The binder covers a mostly helical patch, bordered by loops and a bit of strand, on a thioesterase domain-containing protein from Actinomycetes. All structures and binding effects here are computed, with none measured at the bench.

Target: MASSVQSINERIAPGSICWACGPARSDGLGLRHHPAGKGVTAEWQGGAFYEGAPGRLHNGLLAVLLEEVSGWAAIHHVLQERGRLNGIRILGLDVEYLDVVPSDEPVTLEAIPESCEGDVVTTKAVLRVKDIVLATATARLAAN

Starting minibinder: SKFTKAEEAEIEEEFEELFEELMIDAKYAVAYVLNKNGGSDEDFSEAIEEIREFLKEALDEILEEILK

Backbone model:
Amino acid sequence: MASSVQSINERIAPGSICWACGPARSDGLGLRHHPAGKGVTAEWQGGAFYEGAPGRLHNGLLAVLLEEVSGWAAIHHVLQERGRLNGIRILGLDVEYLDVVPSDEPVTLEAIPESCEGDVVTTKAVLRVKDIVLATATARLAAN
Amino acid sequence: SKFTKAEEAEIEEEFEELFEELMIDAKYAVAYVLNKNGGSDEDFSEAIEEIREFLKEALDEILEEILK
């Protein structure tokens, strides 16, 4: 059976034109996030267009990917816990670049909401290629 | 039973995962309806707890039937 599981992006923000994950955006990154327990996952395939050094994804692009999956983990948390999200804003993102990420391989992104104090959700995210963690992030997001 | 003990354990684990996935979807569905109609956070929590109890009971009954 072909996958028809609707992403969180499509379910709750179908009109978004966000460059990274907007379902109504045809020329963006096309990120789609799916529930994975308390967190979320996404798969993404890049290519040469997104290279920094030859054959490698630009590190800044990795930060975009990690920020997006972190934001959707916070959104997922708030909606699962409270049933309502009035707004979300990233407060900080700390990325660790552990090794080079090939531009021609699919990446897997996973993020979990690690803690929540008031309206601030702290998330942990990992970026993998072939099950090897190549970058990680900790984010803080105001989500209310 | 038509299953080995190891197979029964695997089926039980799959049902736990199914229950968790169904609850995730239920929370999104309830949130959508309540947000559209001006429902409260308390309404959300109450509906989810009722759904959780009913769904767990229903899935336990199905699992028991499958494994007998």
């Amino acid at each position: 059976m072909a996958s028809s599981v609707q992403s969180i992006n499509e379910r709750i923000a179908p009109g978004s034109i966000c460059w990274a994950c907007g379902p109504a955006r045809s020329d963006g990154l096309g990120l789609r996030h799916h529930p994975a327990g308390k967190g979320v996952t996404a798969e993404w395939q890049g290519g040469a267009f997104y290279e920094g050094a030859p054959g490698r994804l630009h590190n800044g692009l990795l930060a975009v990917l990690l920020e997006e999956v972190s934001g959707w983990a916070a959104i997922h948390h708030v909606l699962q816990e409270r049933g309502r999200l009035n707004g979300i804003r990233i407060l900080g993102l700390d990325v660790e670049y552990l090794d080079v990420v090939p531009s021609d391989e699919p990446v897997t992104l996973e993020a979990i909401p690690e803690s929540c104090e008031g309206d601030v959700v702290t998330t942990k995210a990992v970026l993998r290629v072939k099950d090897i963690v190549l970058a990680t992030a900790t984010a803080r997001l105001a989500a209310n | 039973s038509k299953f080995t003990k190891a197979e029964e354990a695997e089926i039980e684990e799959e049902f736990e995962e199914l229950f968790e996935e169904l609850m995730i979807d239920a929370k999104y569905a309830v949130a959508y309806v309540l947000n559209k109609n001006g429902g409260s956070d308390e309404d959300f929590s109450e509906a989810i707890e009722e759904i959780r109890e009913f769904l767990k009971e229903a899935l336990d009954e199905i699992l028991e039937e499958i494994l007998k």

On the binder's first helix, Ile24 rests against target Pro35, Gly37 and Gln80, and Asp25 pairs with Arg11. Binder Tyr28 lies among target Ile8, Arg11, Ile12, His76 and Leu79. From the second helix, Phe44 meets target Arg82 and Gly83. Each trial mutates the template, meaning the best design so far.

## Trial 1

Mutant: Ala29Asp with Lys56Glu; predicted classification: affinity-enhancing. On the first helix, Ala29 only grazes target Arg11, whereas aspartate forms a salt bridge with it. Position 56 has no lasting target contact either way, so charge pairing is the likely benefit, though it is not tested alone. Both mutations enter the template.

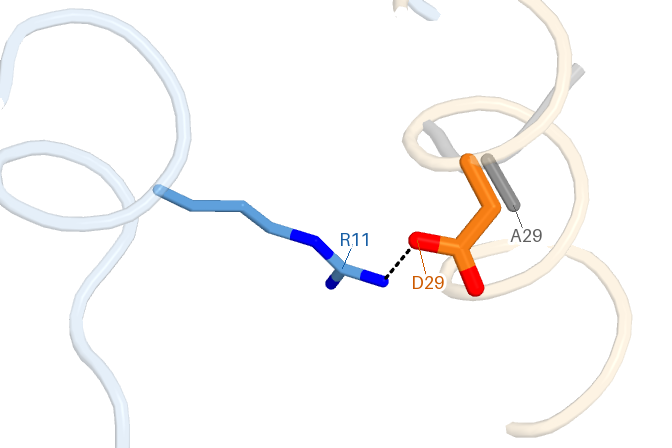
Ala29Asp beside target Arg11, with the old side chain gray, the new one orange and the target blue. The close-ups each come from a single predicted structure, whose polar contacts are dashed; only those that persist from model to model count as bonds in the text.

## Trial 2

Comment on Lys27Ala with Ala31Leu: seems to hurt predicted binding badly. In the template, Lys27 leans on target Gln80 and Ala31 on Gly83; the mutant cannot be placed reliably. Shortening the lysine may cost packing, while leucine may crowd the target backbone.

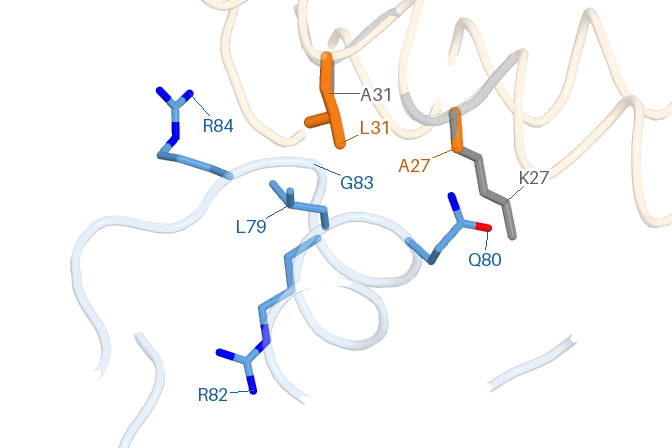
Ala31Leu and Lys27Ala overlaid on the template's pose, near target Gln80 and Gly83.

## Trial 3

With Glu21Ile, Lys27Ala and Asn35Leu in place, the binder is predicted to bind far worse. No dependable binding mode emerges. Leucine cannot reproduce Asn35's hydrogen bonds to target Arg84 and the Gly83 backbone, and alanine may fall short of Gln80. Binder Glu21 has only a glancing contact with target Met1 to lose.

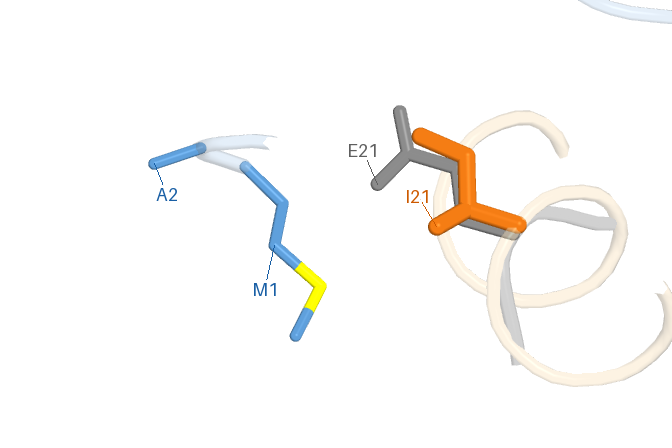
Glu21Ile overlaid on the template's pose, near target Met1 and Ala2.

## Trial 4

What Ile24Asn and Phe44Gln do to modelled binding is weaken it sharply. The binder's placement becomes uncertain. Both mutations trade a hydrophobic side chain for a polar amide, probably a poorer partner for the surfaces around target Pro35 and Gly83.

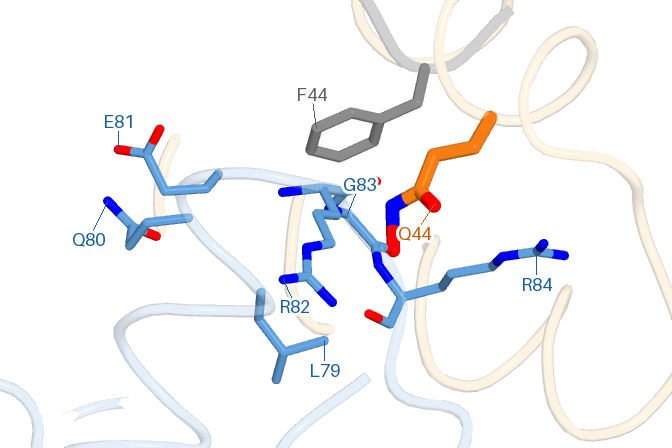
Phe44Gln beside the target stretch from Leu79 to Arg84.

## Trial 5

Mutant: Lys27Leu, Ala31Val and Phe44Leu; predicted classification: strongly affinity-reducing. The original residues cover target Gln80, Arg82 and Gly83, and their replacements yield no convincing complex. All are hydrophobic, which suggests that this stretch also demands a particular shape.

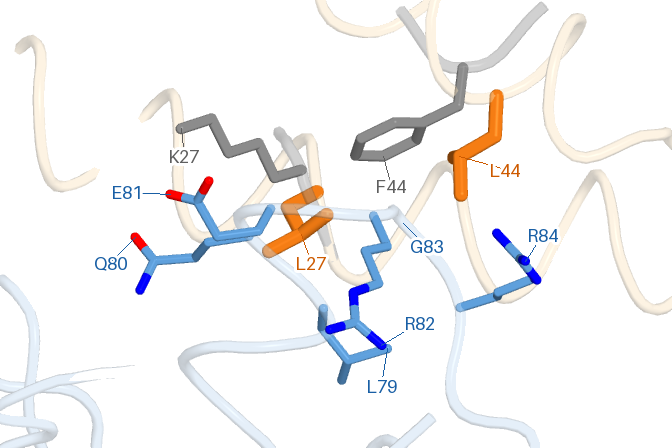
Phe44Leu and Lys27Leu near target Gln80, Arg82 and Gly83.

## Trial 6

Comment on Ile24Tyr with Phe44Ala: seems very damaging to computed binding. The docking is unresolved. Tyrosine may be too bulky beside target Pro35 and Gly37, while alanine removes the ring that covers Arg82 and Gly83.

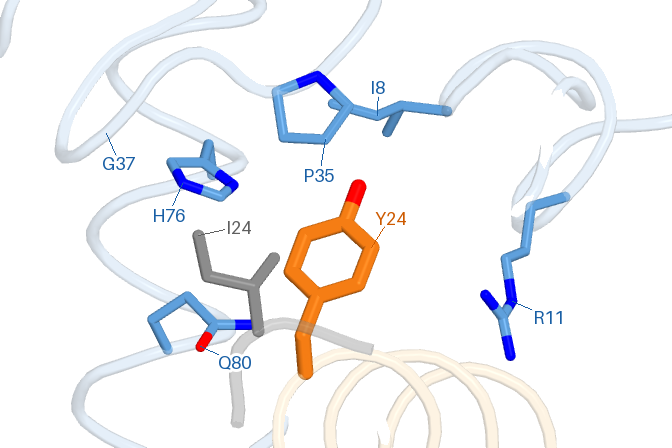
Ile24Tyr among target Pro35, Gly37, His76 and Gln80.

## Trial 7

With Glu21Pro and Ala31Leu in place, the binder is expected to bind much worse. Leu31 keeps target Gly83 and reaches Leu79, but binder Asn35 loses its hydrogen bonds, as does the Gly39 backbone with target Arg84. The larger side chain may wedge this end away. Pro21 makes no lasting contact and could also distort the first helix.

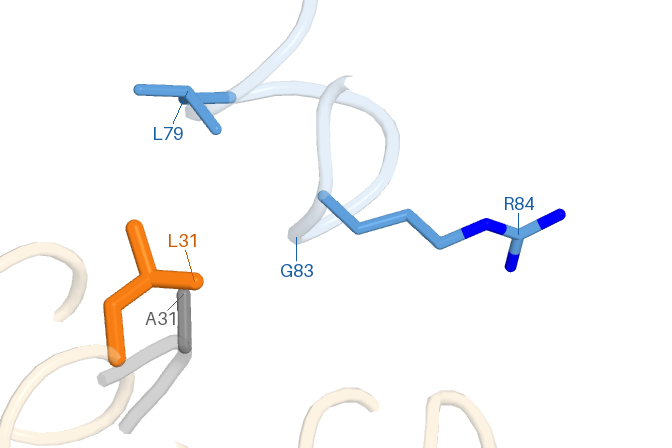
Ala31Leu beside target Leu79, Gly83 and Arg84.

## Trial 8

What Glu21Met and Phe44Val do to predicted binding is weaken it greatly. No reliable arrangement is found. Binder position 21 is peripheral, so suspicion falls on valine, which is short, suits helices poorly and probably cannot span target Arg82 and Gly83.

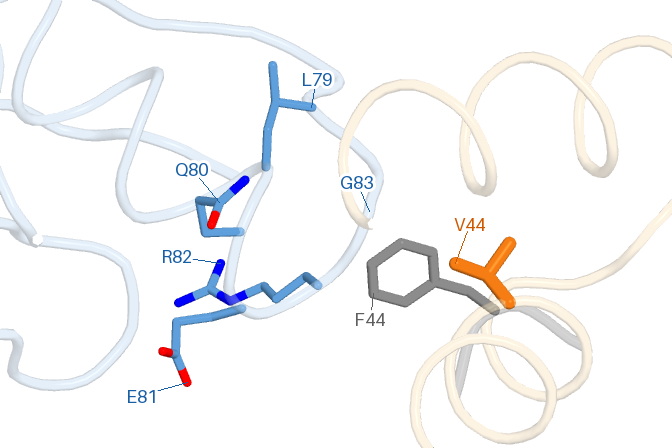
Phe44Val overlaid on the template's pose, along target Leu79 to Gly83.

## Trial 9

Mutant: Tyr28Trp with Ala31Leu; predicted classification: strongly affinity-reducing. The complex is poorly defined. Tryptophan lacks the hydroxyl with which Tyr28 can hydrogen-bond to target His76, and may overfill the site. Leu31, present in earlier setbacks, could equally be responsible.

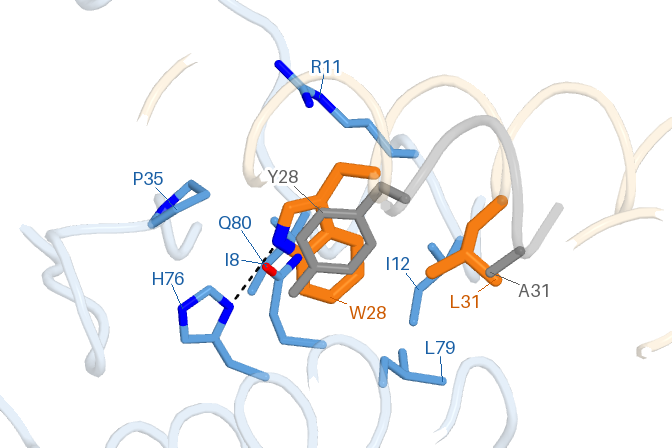
Tyr28Trp and Ala31Leu near target Ile8, Ile12, His76 and Leu79.

## Trial 10

Comment on Asp41Glu with Ser45Lys: seems to help predicted binding. On the second helix, position 41 exchanges a salt bridge to target Arg84 for packing against Arg82. Lys45 brushes target Glu81, where serine has no stable contact, and binder Phe44 gains Gln80. The longer side chains may seat this helix better, and both join the template.

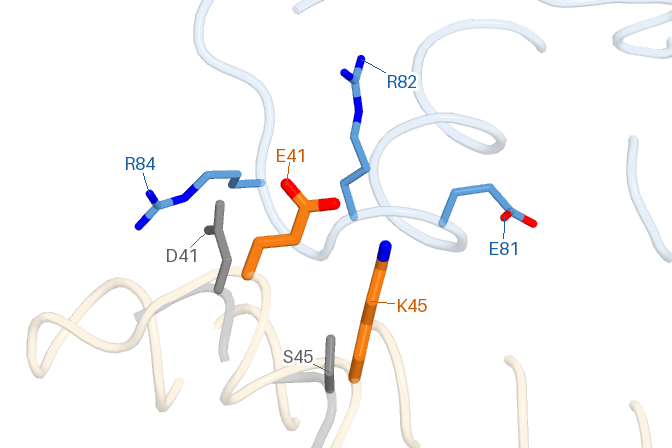
Asp41Glu and Ser45Lys beside target Glu81, Arg82 and Arg84.

## Trial 11

With Leu18His, Glu21Val and Asp29Leu in place, the modelled binder binds far worse. Its position on the target is unclear. Leucine cannot keep Asp29's salt bridge to target Arg11, a plausible cause. Binder positions 18 and 21 hardly engage the target, though changing them might unsettle the helix.

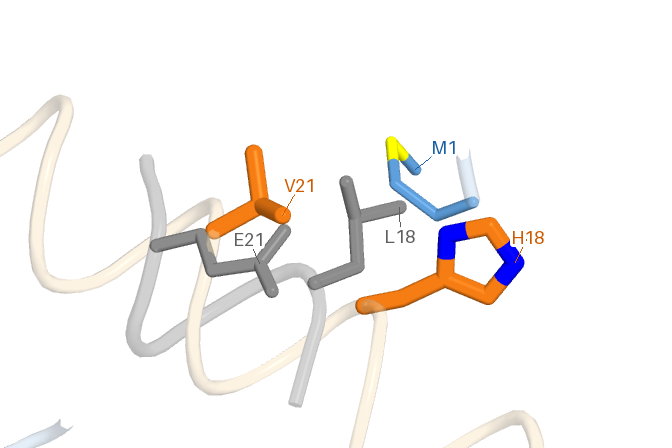
Glu21Val and Leu18His overlaid on the template's pose, with target Met1.

## Trial 12

What Glu21Asp and Lys45His do to predicted binding is leave it about as is. Asp21 drops the faint contact with target Met1, and His45 skims Glu81 as lysine does. Both positions appear marginal, and the template keeps Glu21 and Lys45.

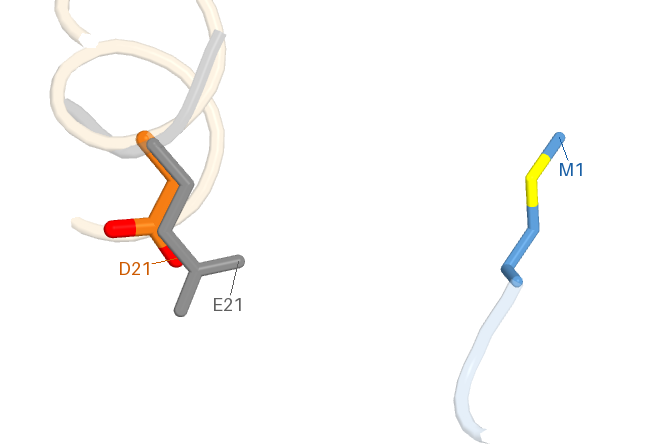
Glu21Asp near target Met1.

## Trial 13

Mutant: Glu41Arg with Phe44Leu; predicted classification: strongly affinity-reducing. No trustworthy docking results. Arg41 would bring positive charge close to target Arg82 and Arg84. Leucine lacks the broad ring that Phe44 lays across target Gln80, Arg82 and Gly83, so either change could account for the loss.

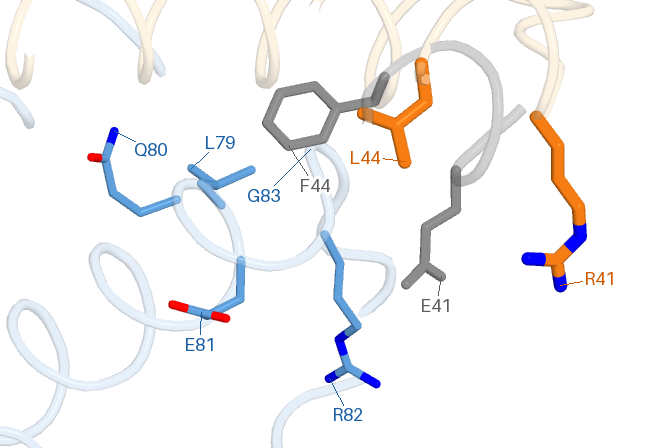
Phe44Leu and Glu41Arg overlaid on the template's pose, along target Leu79 to Gly83.

## Trial 14

Comment on Tyr28Ser with Asn35Thr: seems to hurt modelled binding severely. Ser28 hydrogen-bonds to target Gln80 but gives up tyrosine's packing and its bond to His76. Thr35 holds the target's Gly83 backbone but releases Arg84. Binder Ile24 also loses target Pro35, and Asp25 loses Arg11, suggesting that the aromatic ring helps seat its neighbours.

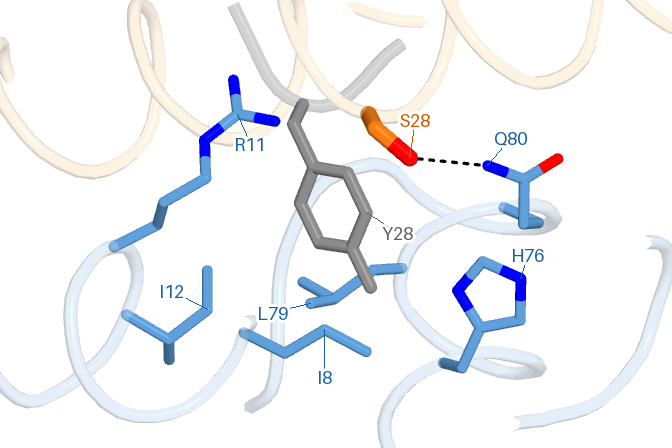
Tyr28Ser among target Ile8, Arg11, Ile12, His76, Leu79 and Gln80.

## Trial 15

With Leu18Asp, Tyr28Lys and Ala31Leu in place, the binder is computed to bind far worse. It finds no well-defined position. Lys28 would put a charge among target Ile8, Ile12 and Leu79, next to the like-charged Arg11. Leu31 may add crowding, and Asp18, off the interface, may weaken the binder's fold.

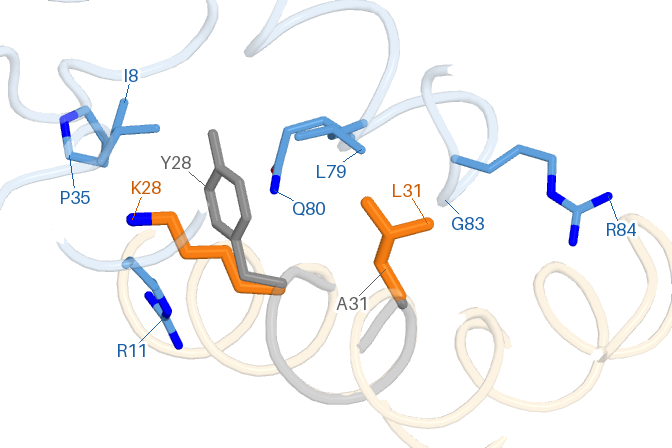
Tyr28Lys and Ala31Leu overlaid on the template's pose, near target Ile8, Arg11, Leu79 and Gly83.

## Trial 16

What Tyr32Ile, Asn35Met and Asp60Glu do to predicted binding is strengthen it. Tyr32 has no persistent partner, whereas isoleucine nestles against target Arg11 and Ile12. Met35 replaces asparagine's hydrogen bonds with packing against target Leu79 and Arg84. Position 60 stays off the interface, so wider hydrophobic coverage by the first helix is the likely explanation. All three mutations enter the template.

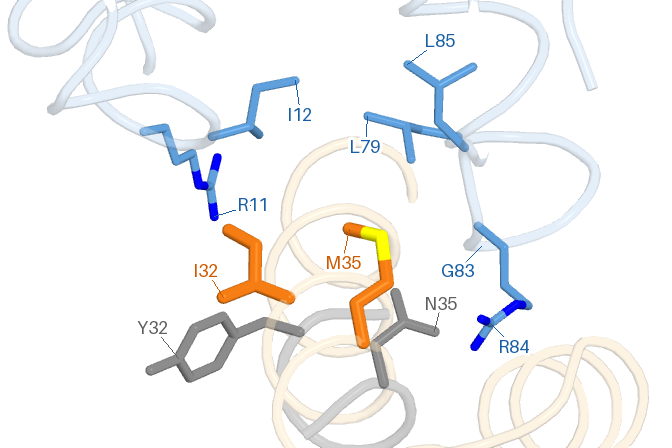
Asn35Met and Tyr32Ile near target Arg11, Ile12, Leu79 and Arg84.

## Trial 17

Mutant: Ile24Leu, Asp25Glu and Ala31Gln; predicted classification: strongly affinity-reducing. Leu24 keeps target Pro35 but shifts its other packing from Gly37 and Gln80 to His76, while Glu25 preserves the links to Arg11. Gln31 adds target Leu79, yet binder Met35 loses that residue and Ile32 loses target Ile12. Bulk at position 31 may again displace its neighbours, though the change at 24 could contribute.

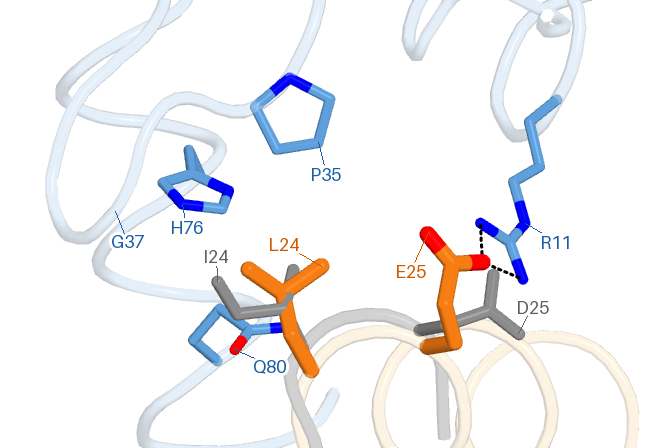
Ile24Leu and Asp25Glu near target Arg11, Pro35, Gly37, His76 and Gln80.

## What the predictions favor

The best design comes from trial 16 and is predicted to bind far better than the start. It carries Ala29Asp, Tyr32Ile, Asn35Met, Asp41Glu, Ser45Lys, Lys56Glu and Asp60Glu.

Final sequence: SKFTKAEEAEIEEEFEELFEELMIDAKYDVAIVLMKNGGSEEDFKEAIEEIREFLEEALEEILEEILK

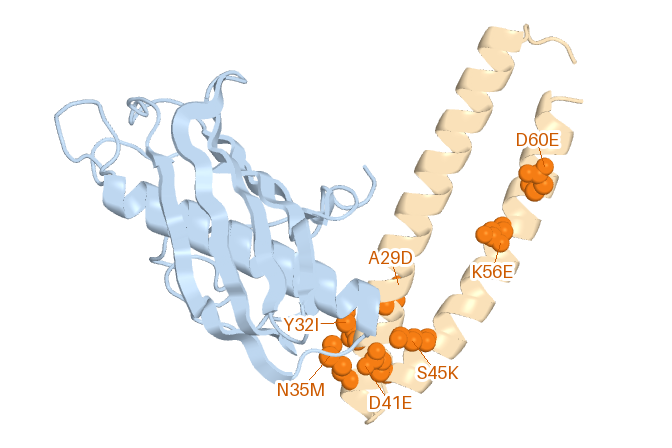
The final complex, with the target pale blue, the binder pale orange and side chains changed from the start as orange spheres.

The predictions favor a binder whose first helix presents a fitted hydrophobic face: Ile24 against target Pro35 and Gly37, aromatic Tyr28 among Ile8, Ile12, His76 and Leu79, then Ile32 and Met35 extending the cover over Ile12 and Leu79. Alongside, acidic Asp25 and Asp29 pair with target Arg11, and the long Lys27 side chain rests on Gln80. The binder's Gly39 backbone bonds to target Arg84. On the second helix, Glu41 lies against target Arg82, and the Phe44 ring covers Gln80, Arg82 and Gly83.

The predictions disfavor enlarging binder Ala31 opposite target Gly83, replacing Ile24, Lys27, Tyr28 or Phe44, removing the acid at 29, or placing a positive charge at 41. Each of these changes comes with other mutations, so the individual preferences remain inferences. The most consistent are a small side chain at 31 and the original aromatic rings at 28 and 44.